Student: How does a nanobody grip a surface where greasy side chains sit among charged ones and exposed backbone? The target is the UPF0235 protein HKL88_03175 from a Bacteroidia bacterium.

Target sequence: MLVIFVKVKPGASHNELHVESPNMLSVKIKAKPVDGQANRYLVDYLAEKLNISRSKITIQKGASSRMKRIALGMVQSEWDEILKKISA

Starting nanobody: QVQLQESGGGLVQPGGSLRLSCAASGDLSGFHSGGWYRQAPGHQRELVAVKFEGDEADYTESVKGRFTISRDNARKMVYLQMNSLKPEDTAVYYCNASERKRRRRRRKYTYYWGQGTQVTVSS

Folding the sequences together gives this model.
């Protein structure tokens, strides 16, 4: 079980993902900040962009509304490989 | 080009405090975020704390209320104040700093690791 942090900017003109540091992503999503809609959209976008199943992505409580704490159903070595692909 | 140097580690008794410092040398002109990670023997590296521009910070659950990350943007420094230390906090602590630069027509994030500083909490 691996935890990452995702800084989210909802209501953007386009979807965008950047790796800021090994456990920190910055993400823009087009979804508006409405009752859970942004969270569902975020999970869908991450699953697509990271090329992993939605079931491996869990948004945890305790993070700010702008910074999501996300549990990934994987180990650090698997995440490190994904980072290499999306940072290229 | 950019090098990160940690300091402030050492041996401390349970309940004690240490303050880690991380200094960036070289041209870190687009400083965007700083963070602390740790790795204990036989464990994978884990995020401890992260600090963004502005006042936002986040922490792994096991250190909340005990550790405080801060930074000095002008001096390109990142700090970790560690209070109420426990044996479970024993690890090598690594600084990580990122910058955001324009490269051609797009943003580029680059992050850098420090060499690590040992923190040992032992009675």
């Amino acid at each position: 079980m691996l935890v990452i942090f995702v800084k989210v900017k909802p209501g953007a003109s386009h979807n965008e993902l950047h790796v800021e540091s090994p456990n920190m992503l910055s993400v823009k999503i087009k979804a508006k900040p409405v009752d859970g809609q942004a969270n569902r959209y975020l999970v869908d976008y991450l699953a697509e962009k990271l090329n992993i199943s939605r079931s491996k992505i869990t948004i945890q409580k305790g993070a700010s509304s702008r910074m999501k704490r996300i549990a990934l159903g994987m180990v650090q070595s698997e995440w490190d490989e994904i980072l290499k692909k999306i940072s290229a | 080009q950019v090098q990160l140097q940690e300091s402030g580690g050492g041996l401390v008794q349970p309940g004690g405090s240490l303050r880690l410092s991380c200094a960036a040398s070289g041209d870190l002109s687009g400083f965007h975020s700083g963070g602390w990670y740790r790795q204990a023997p036989g464990h994978q590296r884990e995020l401890v704390a992260v600090k963004f521009e502005g006042d936002e910070a986040d922490y792994t659950e096991s250190v909340k209320g005990r550790f405080t990350i801060s930074r000095d943007n002008a001096r390109k420094m990142v700090y970790l104040q560690m209070n109420s230390l426990k044996p479970e906090d024993t690890a090598v602590y690594y600084c990580n700093a990122s910058e955001r630069k324009r490269r051609r027509r797009r943003r580029k994030y680059t992050y850098y690791w420090g060499q690590g500083t040992q923190v040992t909490v032992s009675s």

Tutor: It has to cover the greasy parts without stranding polar groups. Structures and outcomes here are all computed, by comparing predicted interfaces, rather than measured. Numbering is sequential along each chain, not by antibody convention, and swaps are always in the binder.

Student: The first trial makes G54N in CDR2 and K108R in CDR3, where neither residue has a consistent partner. Is that beneficial?

Tutor: Yes, it is predicted to be, and this becomes the current lead. Binder Tyr109 gains a hydrogen bond to target Glu20, but neither new side chain engages, so the cause is unclear.

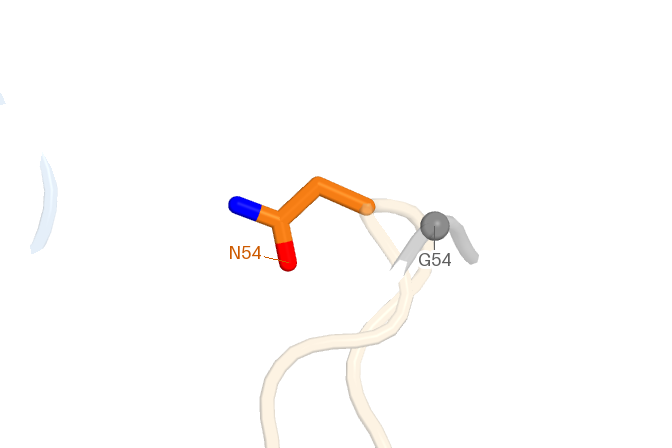
G54N, with no target residue near enough to draw; close-ups show old side chains gray, new ones orange and target residues blue. The close-ups each come from a single predicted structure, whose polar contacts are dashed; the text follows the consensus of the predictions, so the two can differ.

Student: Next come H32L in CDR1, D58F in CDR2, and K101R and R107Y in CDR3. His32 hydrogen-bonds to target Glu20, Asp58 meets target Phe5 and pairs with Arg69, and the others are unengaged. Is binding stronger?

Tutor: Yes, stronger binding is predicted, and all four swaps enter the current lead. The binder repositions: Phe58 covers target Phe5, Met24 and Met67, Tyr107 meets target His18, and Leu32 grazes target Val19. Burying that greasy patch may outweigh the lost salt bridge, though no swap is isolated.

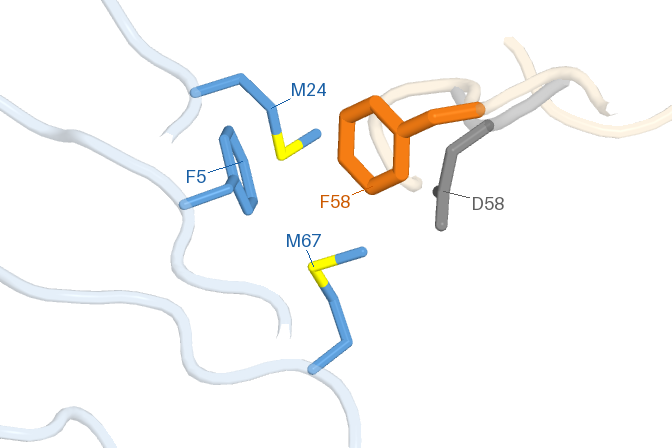
D58F with target Phe5, Met24 and Met67.

Student: How would you categorise F52W, N96D, S98G and R106F? Phe52 in CDR2 rests on target Glu20 and Met24. In CDR3, Asn96 hydrogen-bonds to target Ser21 and touches Pro22, while Ser98 and Arg106 only skim the surface.

Tutor: Strongly affinity-reducing, by prediction. No reliable binding arrangement emerges, so contacts cannot identify a culprit.

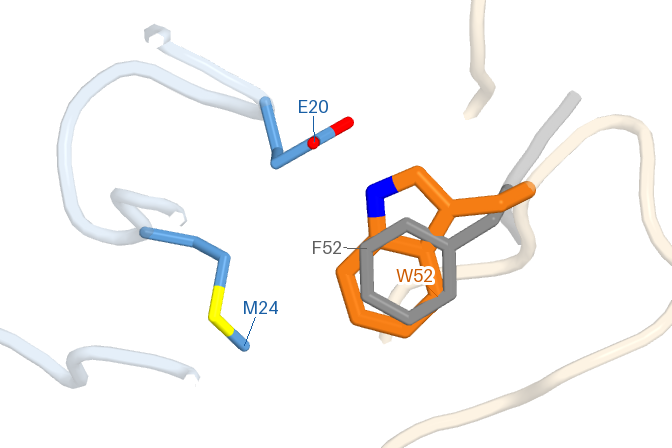
F52W overlaid on the earlier pose, with target Glu20 and Met24.

Student: What do L32R, S33V, N96R and Y109D do? Leu32 grazes target Val19, Ser33 bonds to target Glu20's backbone, and Asn96 holds target Ser21. Tyr109 lies against target His18, Val19 and Ile86, hydrogen-bonding to His18 and Val19's backbone.

Tutor: They sharply erode predicted binding. In an altered pose, Arg32 bonds to target Glu20's backbone and Arg96 pairs with target Asp80, but Val33 disengages and Asp109 hardly reaches. The new polar links apparently cannot replace what is lost.

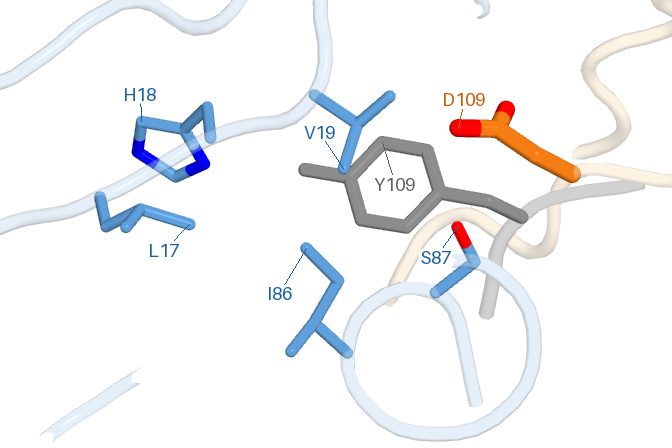
Y109D with target His18, Val19 and Ile86.

Student: Do F52L, F58L, R106L and Y107F improve complementarity? The phenylalanines share target Met24, Arg106 brushes target Ala88, and Tyr107 touches target His18.

Tutor: No, modelled binding worsens greatly. Leu52 loses target Met24, Leu58 loses target Phe5, and Phe107 leaves target His18. Smaller side chains probably cover the greasy patch less well.

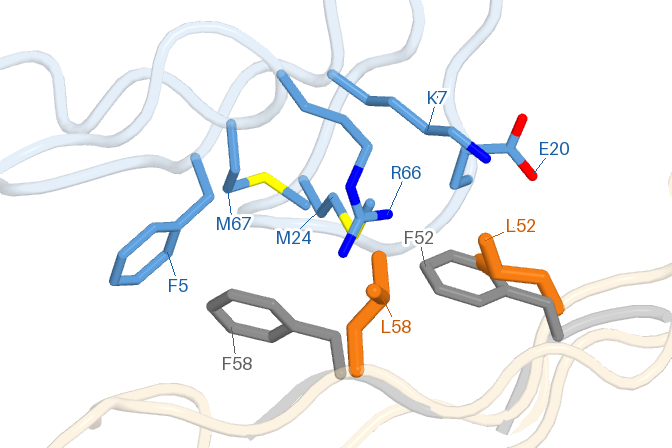
F58L and F52L with target Phe5, Glu20, Met24 and Met67.

Student: Are S33D, N96Y, S98Q and Y109V harmful or helpful? The original residues line the target stretch from His18 to Pro22.

Tutor: Very harmful, in the prediction. The binder finds no trustworthy placement, leaving the individual effects unknown.

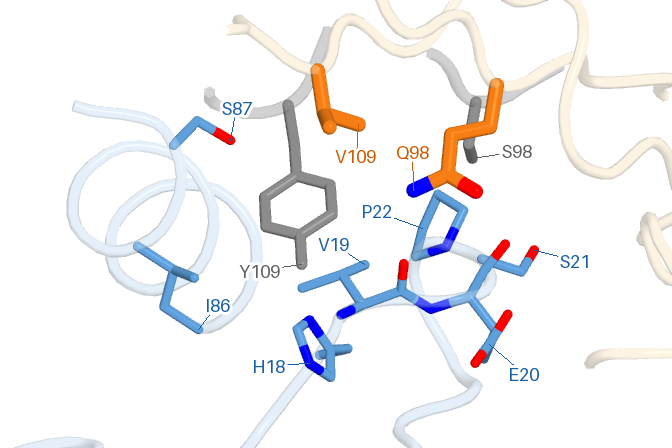
Y109V and S98Q overlaid on the earlier pose, with target His18 through Pro22.

Student: Is Y111M beneficial? This CDR3 tyrosine sits against target Val19, Pro22 and Leu83.

Tutor: No, it is predicted to be detrimental. Methionine keeps target Val19 and Pro22 but misses Leu83 here, suggesting that a flexible chain fills this hollow less dependably than a ring.

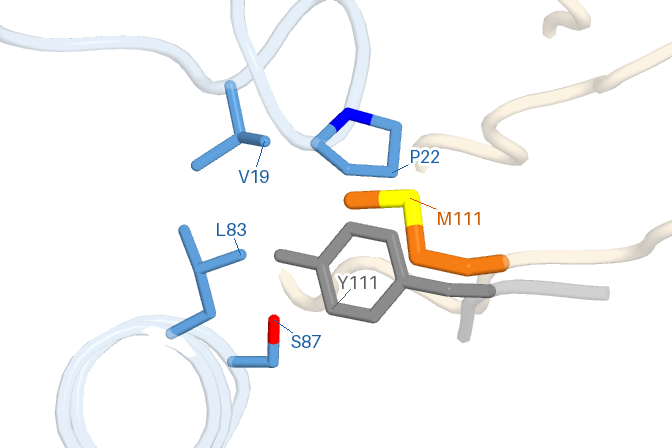
Y111M with target Val19, Pro22 and Leu83.

Student: Do S33D and F58Y strengthen binding? Ser33 bonds to target Glu20's backbone, and Phe58 covers target Phe5, Met24 and Met67.

Tutor: No, predicted binding weakens greatly. The binder moves, and Asp33 pairs with target Lys7 but sits near the like-charged Glu20. Tyr58 meets target Phe5 and Arg69, leaving both methionines. Either repulsion or poorer coverage could be responsible.

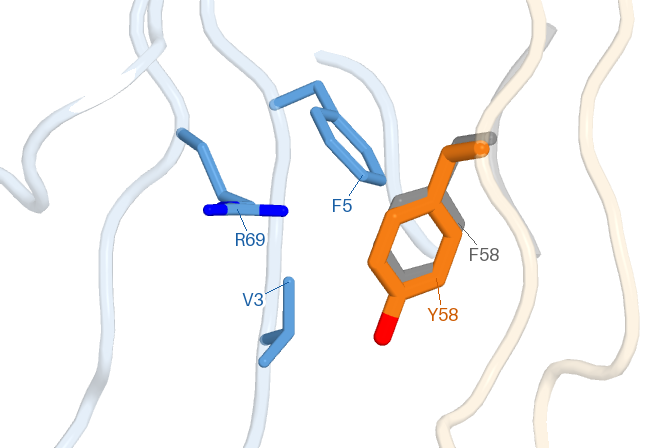
F58Y with target Val3, Phe5 and Arg69.

Student: Which category fits Y107F with Y109A? Both tyrosines touch target His18, and Tyr109 also holds target Val19 and Ile86.

Tutor: Affinity-reducing, as modelled. Phe107 keeps target His18 and reaches Ile86, but Ala109 makes only glancing contact. Losing the ring and hydrogen bonds at 109 is the likelier cost.

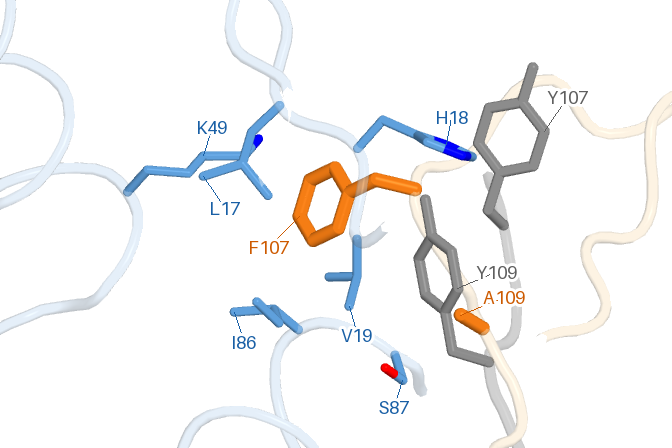
Y107F and Y109A with target His18, Val19 and Ile86.

Student: How do E56R and Y107H change binding? Glu56 in CDR2 has no regular partner, and Tyr107 leans on target His18.

Tutor: They erode it, the model suggests. Neither replacement engages, and binder Tyr109 loses its bond to target Val19's backbone, so CDR3 may be less well seated.

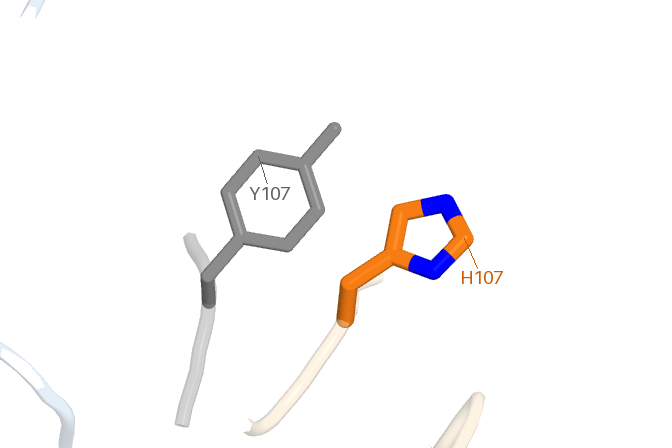
Y107H, with no target residue close enough to draw.

Student: Do F58M, R100N, R108H and Y109R improve the fit? Phe58 covers the greasy patch, Tyr109 spans target His18, Val19 and Ile86, and both arginines touch only lightly.

Tutor: No, computed binding is much worse. Met58 misses target Met24, and Arg109 keeps the bond to target Val19's backbone without the surrounding packing. That hydrogen bond alone seems insufficient.

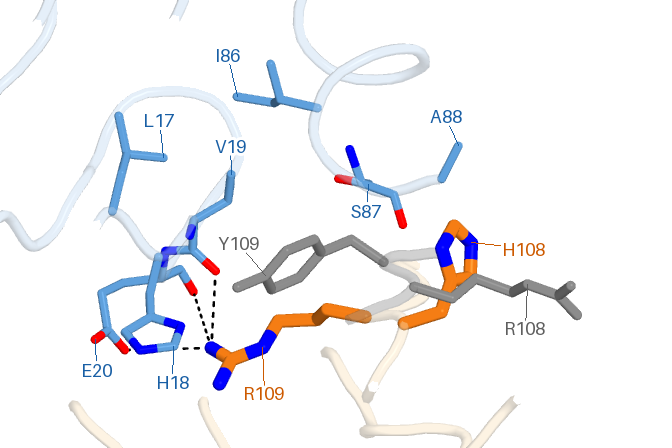
Y109R and R108H with target His18, Val19, Ile86 and Ser87.

Student: Do E56Y, F58M, N96W and R108M help or harm? Glu56 is free, Phe58 covers the patch, Asn96 holds target Ser21 and Pro22, and Arg108 brushes target Ser87.

Tutor: They are predicted to do considerable harm. Tyr56 reaches target Ser64 and Met67, Met58 trades target Met24 for Lys68 and Arg69, and Trp96 meets target Ser21 and Met24. The binder is displaced, perhaps by tryptophan's bulk, and its Tyr37 leaves target Pro22.

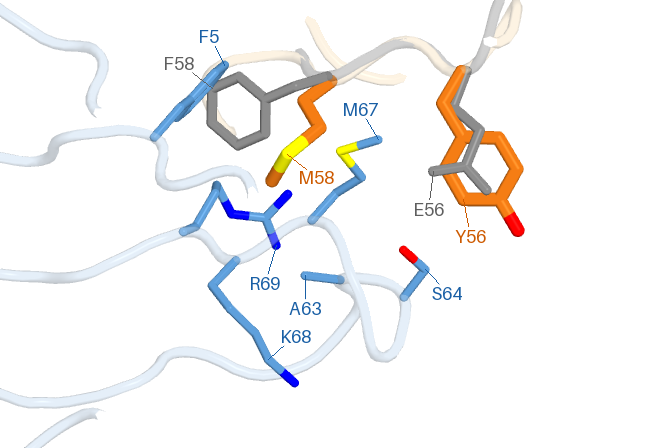
F58M and E56Y with target Phe5, Ser64, Met67 and Arg69.

Student: Is Y111F beneficial, at the tyrosine touching target Val19, Pro22 and Leu83?

Tutor: No, it is predicted to be inconsequential. Phenylalanine keeps the same partners, so the hydroxyl appears dispensable.

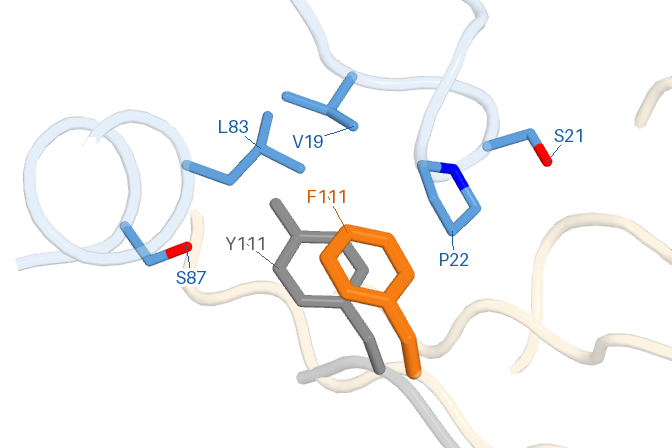
Y111F with target Val19, Pro22 and Leu83.

Student: Does F52V with Y111M bind more strongly? Phe52 touches target Glu20 and Met24, and Tyr111 fills the hollow by target Leu83.

Tutor: No, predicted binding roughly matches the current lead. This time Met111 reaches target Leu83. Val52 loses target Met24, but binder Val50 takes it up, and binder Asp55 pairs with target Lys7. These adjustments may offset methionine's earlier cost.

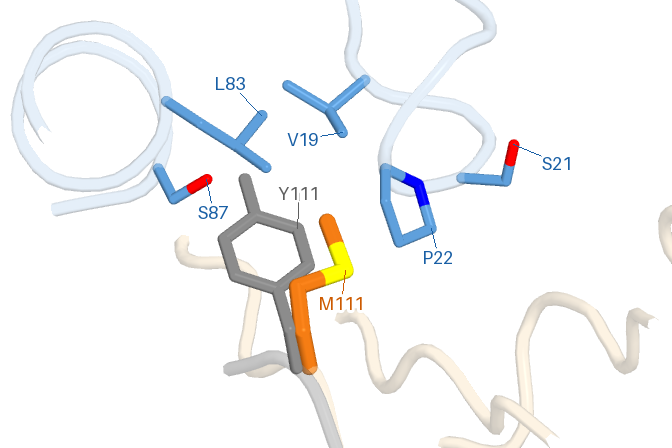
Y111M with target Val19, Ser21, Pro22 and Leu83.

Student: How would you class S98A with Y111F? Ser98 skims target Glu20 through Pro22, and Tyr111 occupies its hollow.

Tutor: Affinity-neutral, by prediction. Ala98 grazes target Glu20 and Phe111 preserves the packing, so neither hydroxyl seems essential.

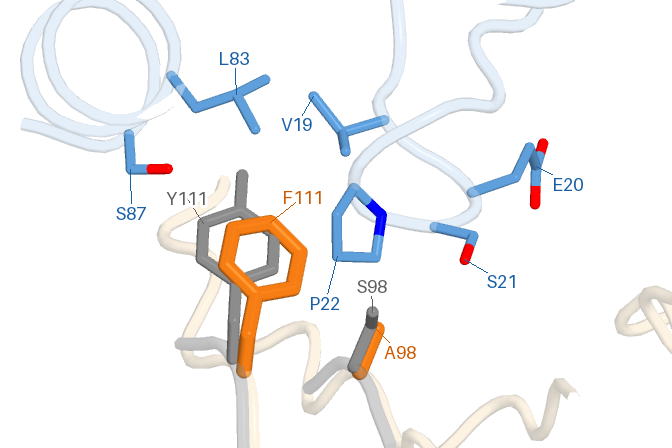
Y111F and S98A with target Val19, Glu20, Pro22 and Leu83.

Student: What does F58I do to the residue covering target Phe5, Met24 and Met67?

Tutor: It severely erodes modelled binding. Isoleucine retains only target Phe5, and the binder settles differently. This single swap suggests that greasiness is insufficient without the ring's broad, flat shape.

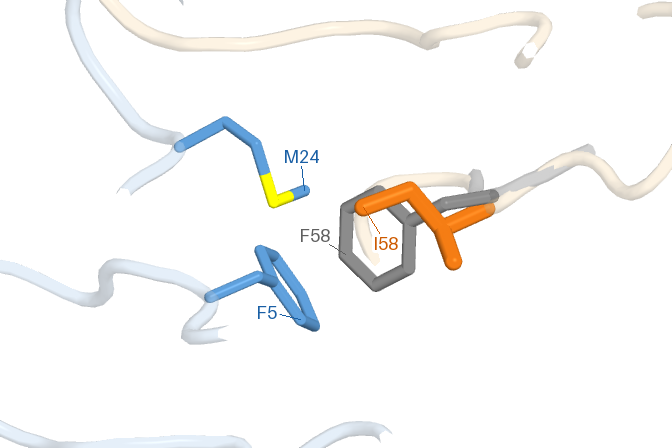
F58I with target Phe5 and Met24.

Student: Do F58Y and N96G improve complementarity? Phe58 covers that same patch, and Asn96 holds target Ser21 and Pro22.

Tutor: No, expected binding worsens greatly. Tyr58 keeps only target Met67, and Gly96 loses the hydrogen bond. A hydroxyl may suit the greasy patch poorly, but the two effects cannot be separated.

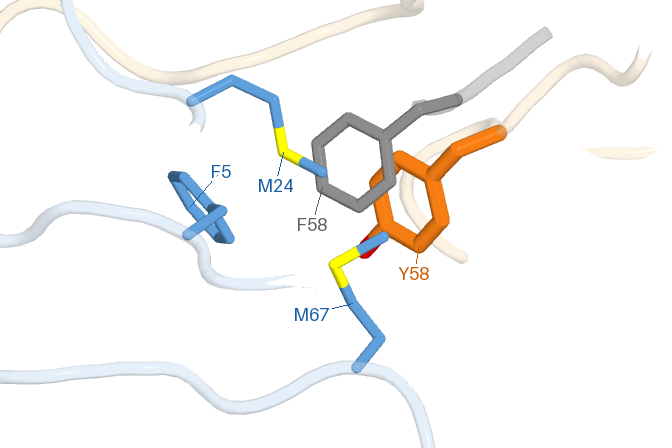
F58Y with target Phe5, Met24 and Met67.

Student: Are E56Y and Y111A harmful or helpful? Glu56 is unengaged, and Tyr111 contacts target Val19, Pro22 and Leu83.

Tutor: Very harmful, as computed. Tyr56 only brushes target Ala63, Ala111 scarcely reaches target Pro22, and the binder slides. Emptying the hollow is the probable cause.

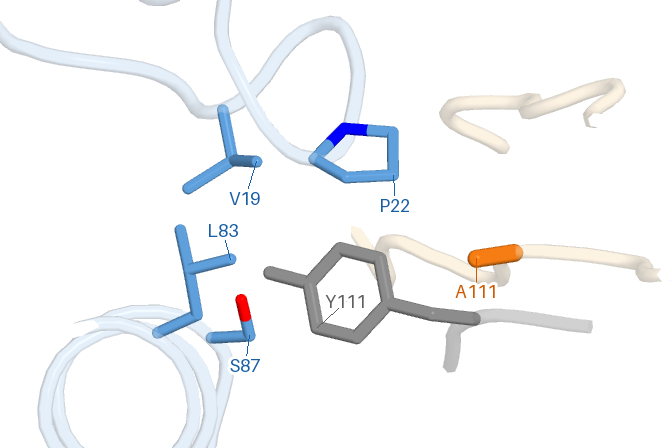
Y111A with target Val19, Pro22 and Leu83.

Student: Is S98T beneficial? The serine lightly touches target Glu20, Ser21 and Pro22.

Tutor: Yes, it is predicted to be, and it joins the current lead. Threonine touches the same residues just as lightly, while binder Asn96 loses its bond to target Ser21 and binder Tyr109 loses some packing. The contacts do not explain the gain.

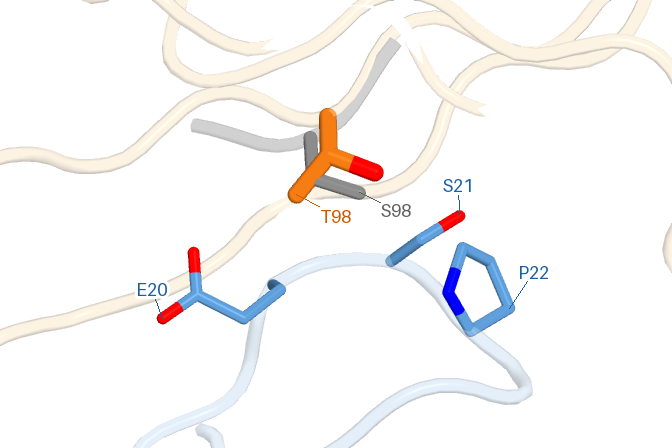
S98T with target Glu20, Ser21 and Pro22.

Student: Which design is best overall?

Tutor: That one, carrying H32L, G54N, D58F, S98T, K101R, R107Y and K108R. Its interface is confidently modelled, and it is predicted to bind far better than the start.

Final sequence: QVQLQESGGGLVQPGGSLRLSCAASGDLSGFLSGGWYRQAPGHQRELVAVKFENDEAFYTESVKGRFTISRDNARKMVYLQMNSLKPEDTAVYYCNATERRRRRRRYRYTYYWGQGTQVTVSS

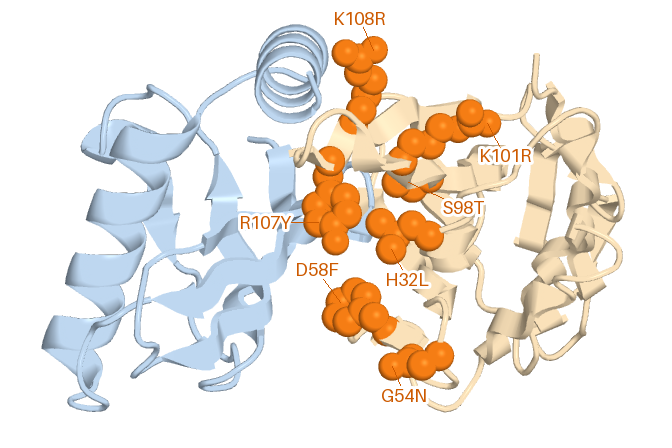
The final complex, with the target pale blue, the binder pale orange and changed side chains as orange spheres.

Student: So what does this target want from a binder?

Tutor: The predictions favor aromatic cover for its greasy surfaces: binder Phe58 over target Phe5, Met24 and Met67, and tyrosine or phenylalanine at binder 111 against target Val19, Pro22 and Leu83. They favor binder Tyr109 for combining packing with hydrogen bonds around target His18 and Val19, with Tyr107 alongside. Binder Ser33 and the framework's Tyr37 and Gln44 bond to exposed target backbone, while Leu47 and Trp113 add packing, though none is tested alone.

Small side chains suit binder 98, preferably threonine, and Asn96 is worth keeping, since every replacement comes in a much poorer combination. The predictions argue against nonaromatic residues or tyrosine at 58, replacing Tyr109, shrinking 111 to alanine, and, more tentatively, placing an acid at 33 beside target Glu20.